The target was an SCP domain-containing protein from a teleost fish. The site lay along exposed strand residues, notably tyrosines and a tryptophan, and extended into the neighbouring loops. The binder was a 112-residue nanobody, numbered sequentially along its chain rather than by an antibody scheme.

Target sequence: MAGASFEQEFLDTHNAYRRKHGTPELTLSRDLCNSAQEWADHLVAINTMQHSNTNNGENLYYTWSSAPNTLTGKEAVDNWYSEMKDYNFSKPGFTSNTSHFTQVVWKESTEVGVGLGINGETVFVVGQYNPAGNMNMEGYFINNVLPEGGGEKNTSGSDTSSQPPRSEATCTVL

Starting nanobody: EVQLVESGGGLVQAGGSLRLSCVASGITLRDNPLAWYRQPPGNERDWVATIQGDRTRYADSVKGRFTVSRDNAKNTLYLQMNSLEPEDTATYYCWDPNHMIWGQGTLVTVSS

In silico complex, binder last:
């Protein structure tokens, strides 16, 4: 079911939210869509929510619909983004109740893919991201999760884009 | 942080009733799908009931006896269990699939 129009809606919704946060647009990756679809099919088979074993960033959405064929690619992204209301921009970091939002707007993620699994009225949406977001190392959240209206304030022409931090930390992707 | 805390379990005679509660913090329960599961001693967790919005679904084994409901003002999910049978003995868990969070469980023991 993750047809071209669903995939495009999913991508466009991400990029509308990312523009609000001054982050570069994502591009759709066929490899990530294939990976996400494989996982969505697995979630249908086991009929529960579980993160994949991949190294990709990953957001999962479960819903139950009397008309699953009318589900848009926007719906899951809106749900994930709605967690922004609980995110404390003055204390950046990982929390489980905001991790979907932070992955949606994660500045350093460049690619996204989507899978859609439907069994009767049960719907699973799998979003996968590369590079993975939600890296819980020093500096990562402040540099990757910008507040609304954040991002480039380029009046001098200087390029201040984030460099990857010097890394020793182990991160858990959720 | 998201937490789900169940309460209301206990020992009850066959034919009796209990009401379980699942109080959520860190999320608003309104339109989120939420479920009750149970784990009989020595067995896997079994699905019991799901609520999303105004819609409910039940496992065949509890249909007509159990009712799931929600009180949005109290941010609480309920499971009303009537006509209890010894086979209903289990630890009952509240489940939020979108945050992948289980409660700690509340034990229900139904004696004959």
């Amino acid at each position: 079911m993750a047809g071209a129009s669903f995939e495009q809606e999913f991508l466009d919704t991400h990029n509308a939210y990312r523009r609000k946060h001054g982050t570069p647009e994502l591009t759709l990756s066929r490899d990530l869509c294939n990976s996400a679809q494989e996982w969505a099919d697995h979630l249908v088979a086991i009929n529960t929510m579980q993160h994949s074993n991949t190294n990709n960033g990953e957001n999962l959405y479960y819903t139950w619909s009397s008309a699953p064929n009318t589900l848009t690619g926007k719906e899951a992204v809106d749900n994930w983004y709605s967690e922004m209301k609980d995110y404390n921009f003055s204390k950046p970091g990982f929390t489980s109740n905001t991790s979907h939002f932070t992955q949606v707007v994660w500045k350093e993620s460049t690619e996204v893919g989507v899978g859609l699994g439907i069994n009767g009225e049960t719907v699973f949406v799998v979003g996968q991201y590369n590079p993975a977001g939600n890296m819980n190392m020093e500096g990562y959240f402040i540099n990757n999760v910008l507040p609304e209206g954040g991002g480039e304030k380029n009046t001098s022409g200087s390029d201040t884009s984030s460099q990857p931090p010097r890394s020793e930390a182990t991160c858990t992707v959720l | 942080e998201v937490q789900l805390v169940e309460s209301g379990g206990g020992l009850v005679q066959a034919g009796g009733s209990l009401r379980l509660s699942c109080v959520a913090s860190g999320i608003t329960l309104r339109d989120n799908p939420l479920a009750w599961y149970r784990q009989p001693p020595g067995n896997e967790r079994d699905w019991v009931a799901t609520i999303q919005g105004d819609r409910t679904r039940y496992a065949d084994s509890v249909k007509g006896r159990f009712t799931v409901s929600r009180d949005n003002a109290k941010n609480t999910l309920y499971l009303q269990m009537n006509s209890l049978e010894p086979e209903d003995t289990a630890t009952y868990y509240c489940w939020d699939p979108n945050h992948m969070i289980w409660g700690q469980g509340t034990l229900v023991t139904v004696s004959s």

All structures and effects on binding described here were computed predictions, not measurements.

At the start, the binder's CDR2 gathered around target W64: T50, Q52, R55 and R57 lay against it, and Q52 also hydrogen-bonded to its backbone and to target T63. Binder P33 in CDR1 and P97 and N98 in CDR3 met target Y62, with N98 bonding to that tyrosine's backbone. Binder M100 rested on target M49, Q50, H51 and L60. Each variant was made from the best design so far, the incumbent, and compared with it.

The first mutation evaluated was R57H, and the result was a looser predicted binder than the incumbent. The histidine stayed against target W64 and added a hydrogen bond to it, but binder T50 and Q52 lost their packing on the tryptophan. The new bond apparently did not repay that loss, and R57 stayed.

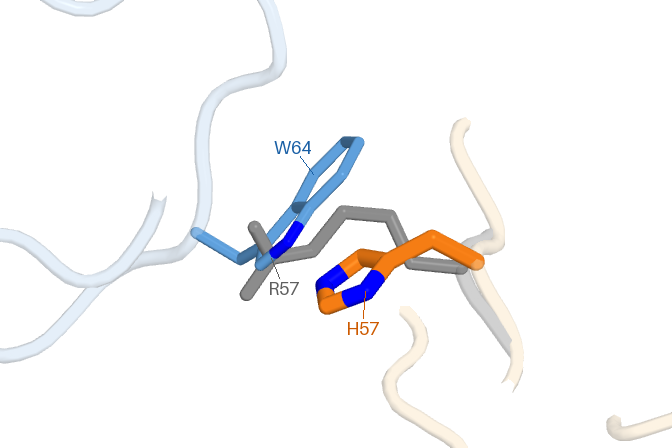
R57H beside target W64, with the old binder laid onto the new pose, the old side chain in gray, the new one in orange and the target in blue. These views use one predicted model apiece and draw its polar contacts as dashes; the text counts only contacts that most of the models share.

With H99D, the binder ranked alongside the incumbent in predicted binding. This CDR3 histidine had only grazed target E83, S96 and N97. Aspartate put a negative charge near that of E83, while the backbone of binder G26 gained a hydrogen bond to target N97. These effects may have cancelled, and the mutation was not kept.

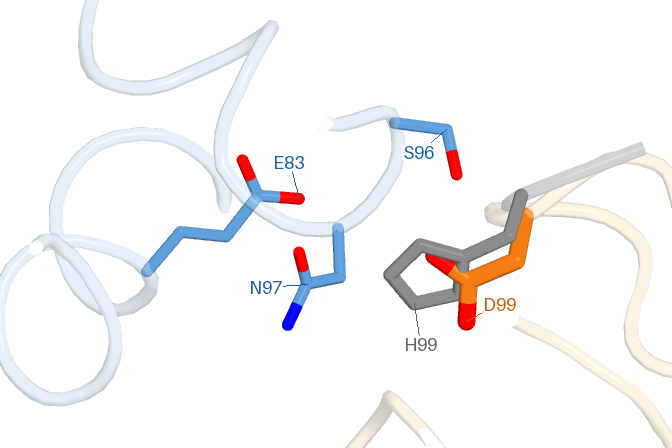
H99D with target E83, S96 and N97.

Next came T56I/N98Q, which greatly worsened modelled binding. Binder position 56 only brushed target W64 with either side chain. Glutamine 98 kept the bond to the target Y62 backbone and added bonds to target L60, N79 and H100, but leaned on Y61 instead of Y62, and binder Q52 lost its packing on W64. Extra hydrogen bonds were thus no guarantee of improvement, although neither mutation could be blamed alone.

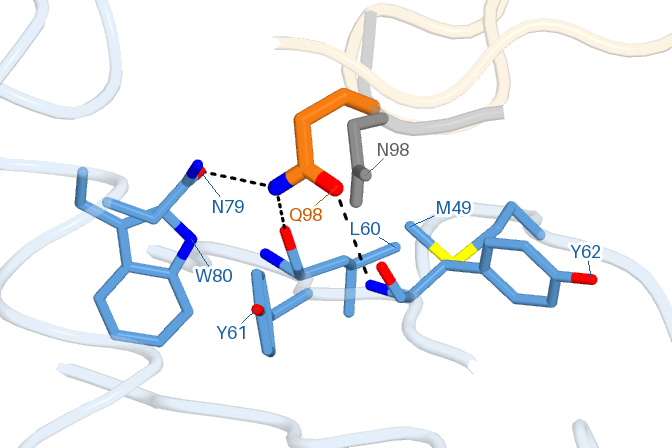
N98Q among target M49, L60, Y61, Y62, N79 and W80.

For N32L, the computed verdict was stabilizing for binding. The CDR1 asparagine had made no lasting contact, whereas leucine settled against target Y61, plausibly because a nonpolar side chain suits an aromatic ring. Hydrogen bonds also appeared from binder R30 to target S82 and from the binder G26 backbone to target N97. This variant became the incumbent.

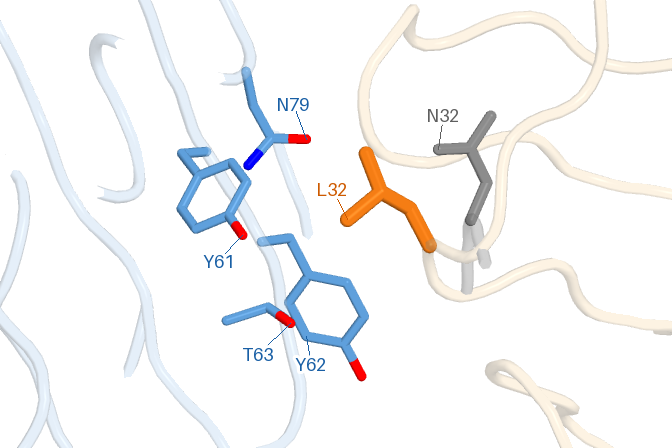
N32L with target Y61, Y62, T63 and N79.

Within the binder, N98R sharply decreased predicted affinity. Asparagine had lain against target Y62 while bonding to its backbone. With arginine the complex could not be placed reliably, so no new contacts could be read, though the long, charged side chain may have fitted poorly so close to the strand.

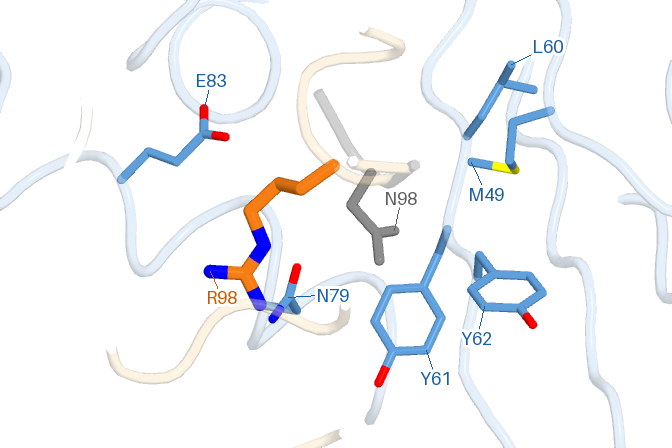
N98R with target M49, L60, Y61, Y62, N79 and E83.

In the presence of R30M/L32F, modelled binding appeared much diminished. Methionine gave up the hydrogen bonds from binder R30 to target S82 and the N79 backbone. Phenylalanine sat on target N79 rather than Y61, and binder P33 lost a contact it had been making with target T63. Either mutation could have unsettled CDR1, and both were dropped.

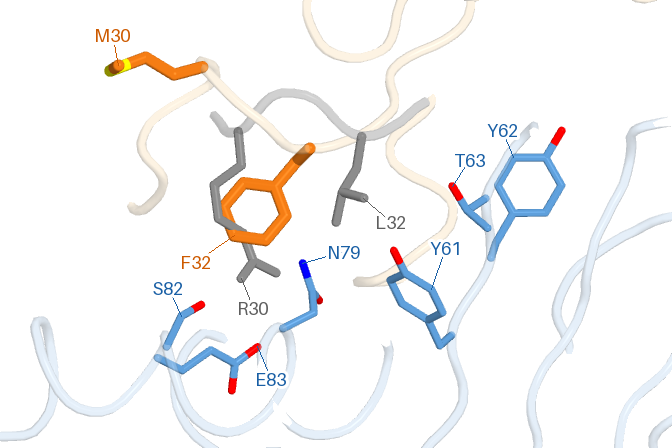
R30M and L32F with target Y61, Y62, T63, N79, S82 and E83.

When R57W was evaluated, the result was a looser predicted binder than the incumbent. By this stage binder R57 both lay on target W64 and formed a salt bridge with target E121. Tryptophan kept the packing but offered E121 only a neutral hydrogen bond, and binder R55 left W64 as P33 reached it. Losing the charge pair was a likely cost.

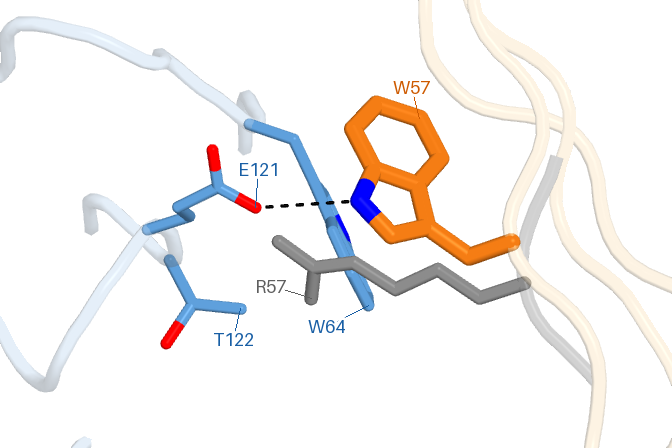
R57W beside target W64, E121 and T122.

With L32I, the binder ranked far below the incumbent in predicted binding. Isoleucine, which branches closer to the backbone than leucine, did not hold the contact with target Y61. Binder R30 lost its bond to target S82, and binder Q52 its bond to the W64 backbone, which new CDR3 contacts did not offset. Shape seemed to matter here beyond hydrophobicity.

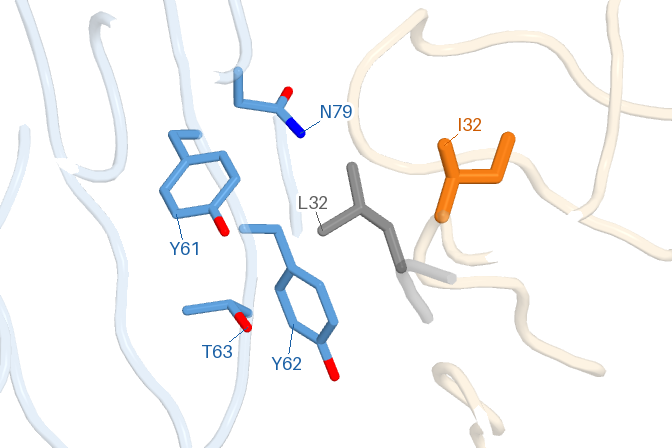
L32I with target Y61, Y62, T63 and N79.

Then came G26S/R57N, which greatly worsened computed binding. Serine preserved the backbone bond to target N97. Asparagine left target W64 and reduced the E121 salt bridge to a hydrogen bond. CDR1 also rearranged, gaining bonds to target D86 and N79 while binder L32 came off target Y61 and P33 moved from Y62 to Y61. Earlier results made R57N the likelier culprit, but it was not tested alone.

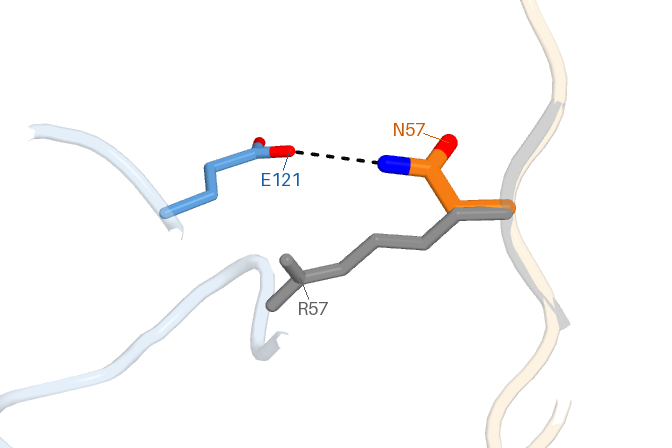
R57N near target E121, with the old binder laid onto the new pose.

For T28S, the predicted verdict was strongly destabilizing. Both side chains merely skimmed target K85 and D86, so local contacts did not explain the result. The effect may have been indirect, since binder R30, L32 and P33 lost their respective contacts with target S82, Y61 and T63.

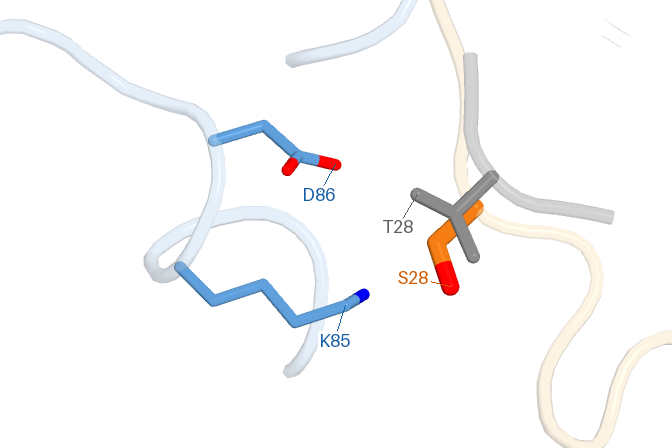
T28S near target K85 and D86.

Within the binder, N98G greatly decreased expected affinity. Glycine removed the side chain that had bonded to the target Y62 backbone, and no trustworthy arrangement of the complex emerged. A lost anchor and a more flexible CDR3 were both possible causes.

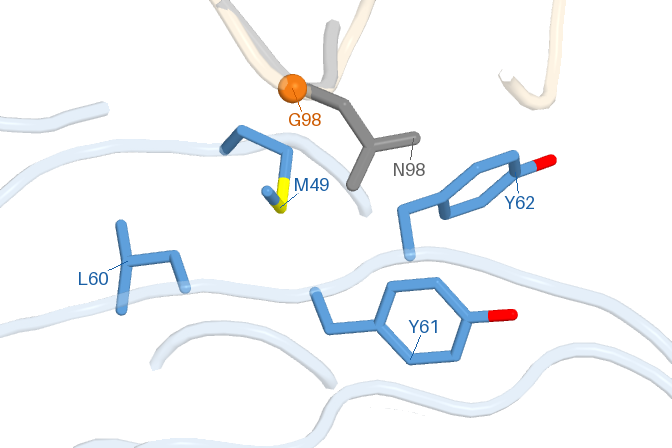
N98G with target M49, L60, Y61 and Y62.

In the presence of N98T, predicted binding appeared severely diminished. Threonine lost the hold on target Y62 and made only glancing contact with target E83 and H100. CDR2 found other hydrogen bonds, but binder Q52 released the target W64 backbone and binder L32 left Y61. Polarity alone seemed insufficient without asparagine's particular reach and geometry.

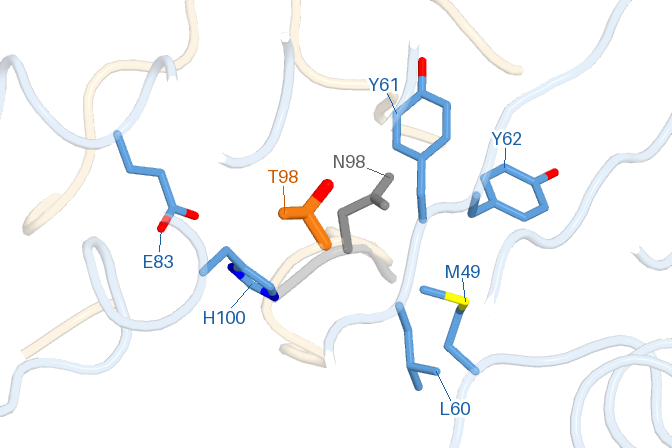
N98T with target M49, L60, Y61, Y62, E83 and H100.

Evaluation of R57Y gave a far looser predicted binder than the incumbent. Tyrosine still lay against target W64, but the salt bridge to target E121 vanished with no hydrogen bond in its place, and binder R55 came off W64. This may be why it fared worse than tryptophan, which had retained a link to E121.

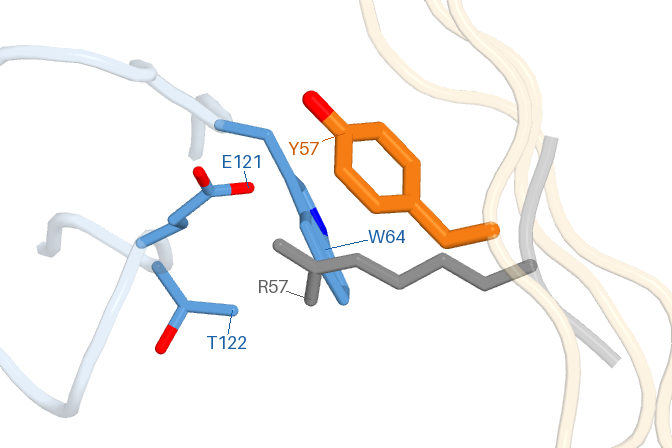
R57Y beside target W64, E121 and T122.

With P97I, the binder ranked above the incumbent in predicted binding. Isoleucine kept proline's contact with target Y62 and also reached target M49, as did binder W95. Binder R57 gained a bond to target T122, and binder H99 settled on target N97. Fuller coverage of the hydrophobic patch apparently outweighed the loss of the binder's R30, L32 and P33 contacts with target S82, Y61 and T63. The incumbent now carried N32L/P97I.

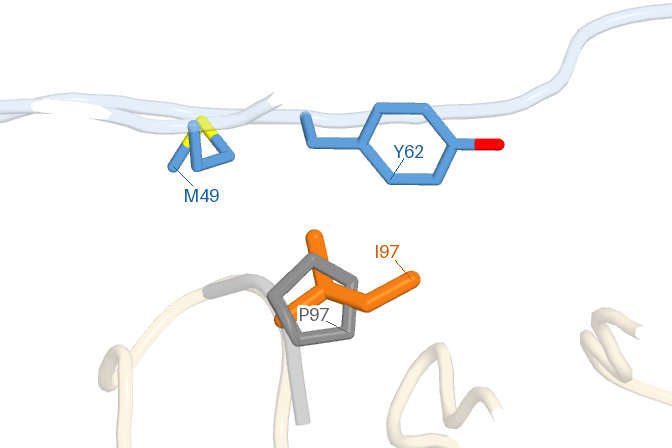
P97I with target M49 and Y62.

Next was R30K, which left modelled binding about the same. In the new incumbent, binder R30 no longer had a stable partner on the target, and lysine found none either. The exchange preserved the positive charge and was not carried forward.

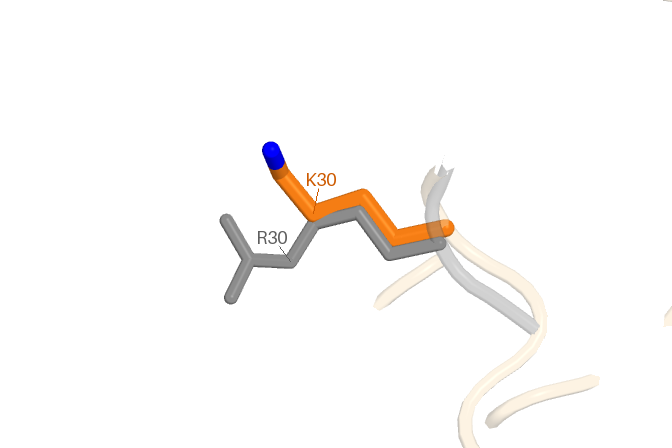
R30K, with no target residue close enough to be drawn.

For R55T, the computed verdict was roughly neutral. Arginine had lain on target W64, bonded to its backbone and formed a salt bridge with target E121, and threonine retained only the packing. Those polar links seemed dispensable, perhaps because binder R57 also paired with E121. The incumbent kept R55.

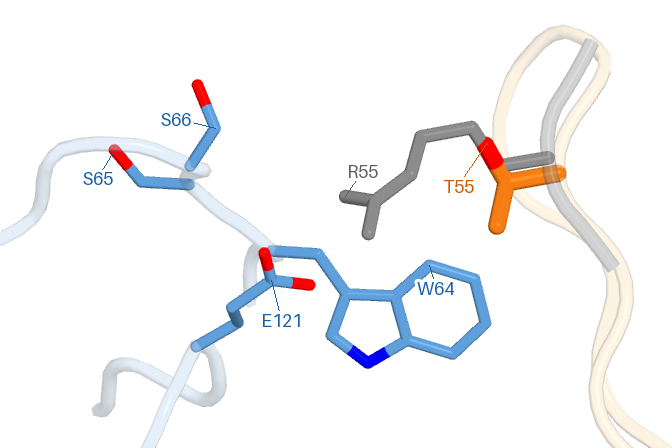
R55T with target W64, S65, S66 and E121.

Within the binder, G53D/M100L increased predicted affinity. Position 53 in CDR2 had no persistent contact before or after, although neighbouring Q52 gained packing against target T63. Leucine 100 kept target M49 and H51 while giving up Q50 and L60. The contacts did not clearly explain the gain or show which mutation produced it. Both joined the incumbent.

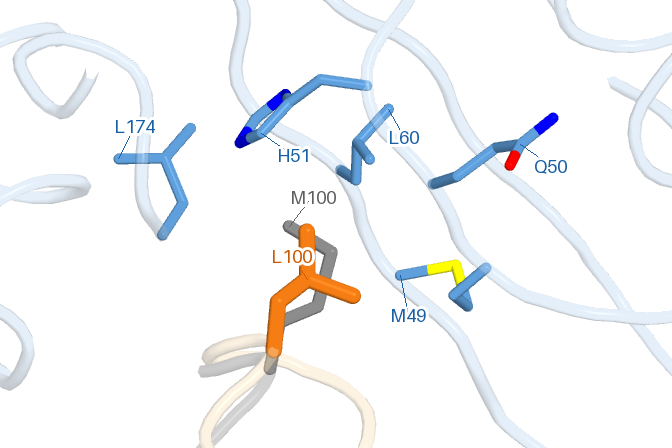
M100L with target M49, Q50, H51, L60 and L174.

In the presence of N98G, now on this newer incumbent, modelled binding again appeared much diminished. Asparagine had packed against target Y62, bonded to its backbone and used its own backbone to bond to target H100. Glycine only grazed target M49, L60 and H100. The gains elsewhere had apparently not made the asparagine expendable, and it stayed.

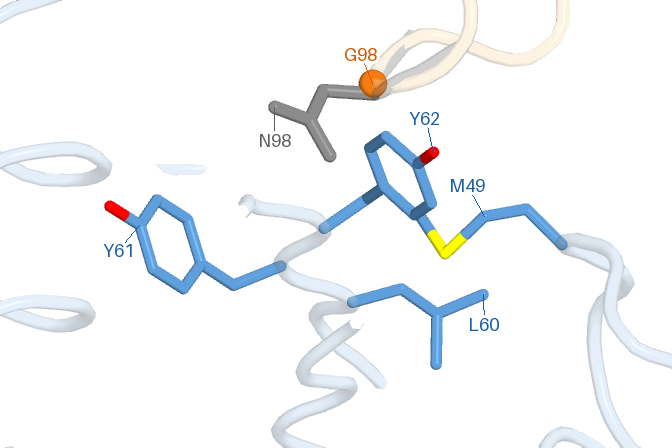
N98G beside target M49, L60, Y61 and Y62.

The best design overall was N32L/G53D/P97I/M100L, which had a confidently modelled interface and was predicted to bind far better than the starting nanobody.

Final sequence: EVQLVESGGGLVQAGGSLRLSCVASGITLRDLPLAWYRQPPGNERDWVATIQDDRTRYADSVKGRFTVSRDNAKNTLYLQMNSLEPEDTATYYCWDINHLIWGQGTLVTVSS

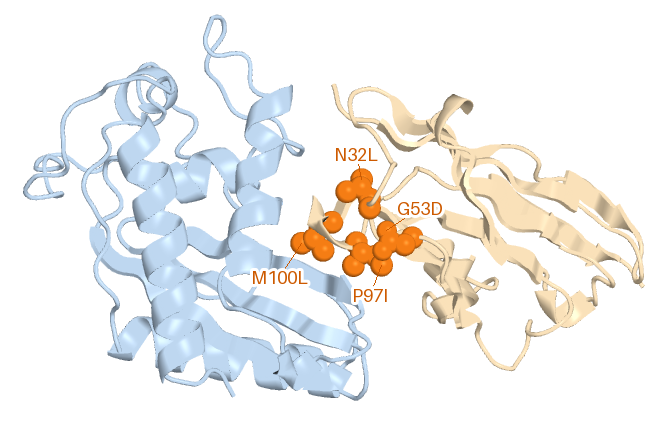
The whole final complex, with the target in pale blue, the binder in pale orange and the side chains that differ from the start as orange spheres.

Taken together, the predictions favored a binder that hydrogen-bonded to the backbone of the target's Y62 to W64 strand while covering its aromatic side chains. In CDR3 they favored asparagine at 98, flanked by aliphatic residues against target M49: isoleucine at 97 and leucine at 100, the latter tested only together with D53. In CDR2, binder T50 and Q52 held target W64 in the best design but were never varied. Arginine was preferred at 57, where it could both lie on W64 and pair with target E121. In CDR1, leucine at 32 outperformed asparagine and isoleucine, although its contact with target Y61 did not persist.

The predictions disfavored replacing binder N98 with anything tried, trading R57 for an aromatic or neutral residue, and even the conservative-looking L32I and T28S. Binder positions 30, 55 and 99 tolerated lysine, threonine and aspartate respectively, but with no predicted gain.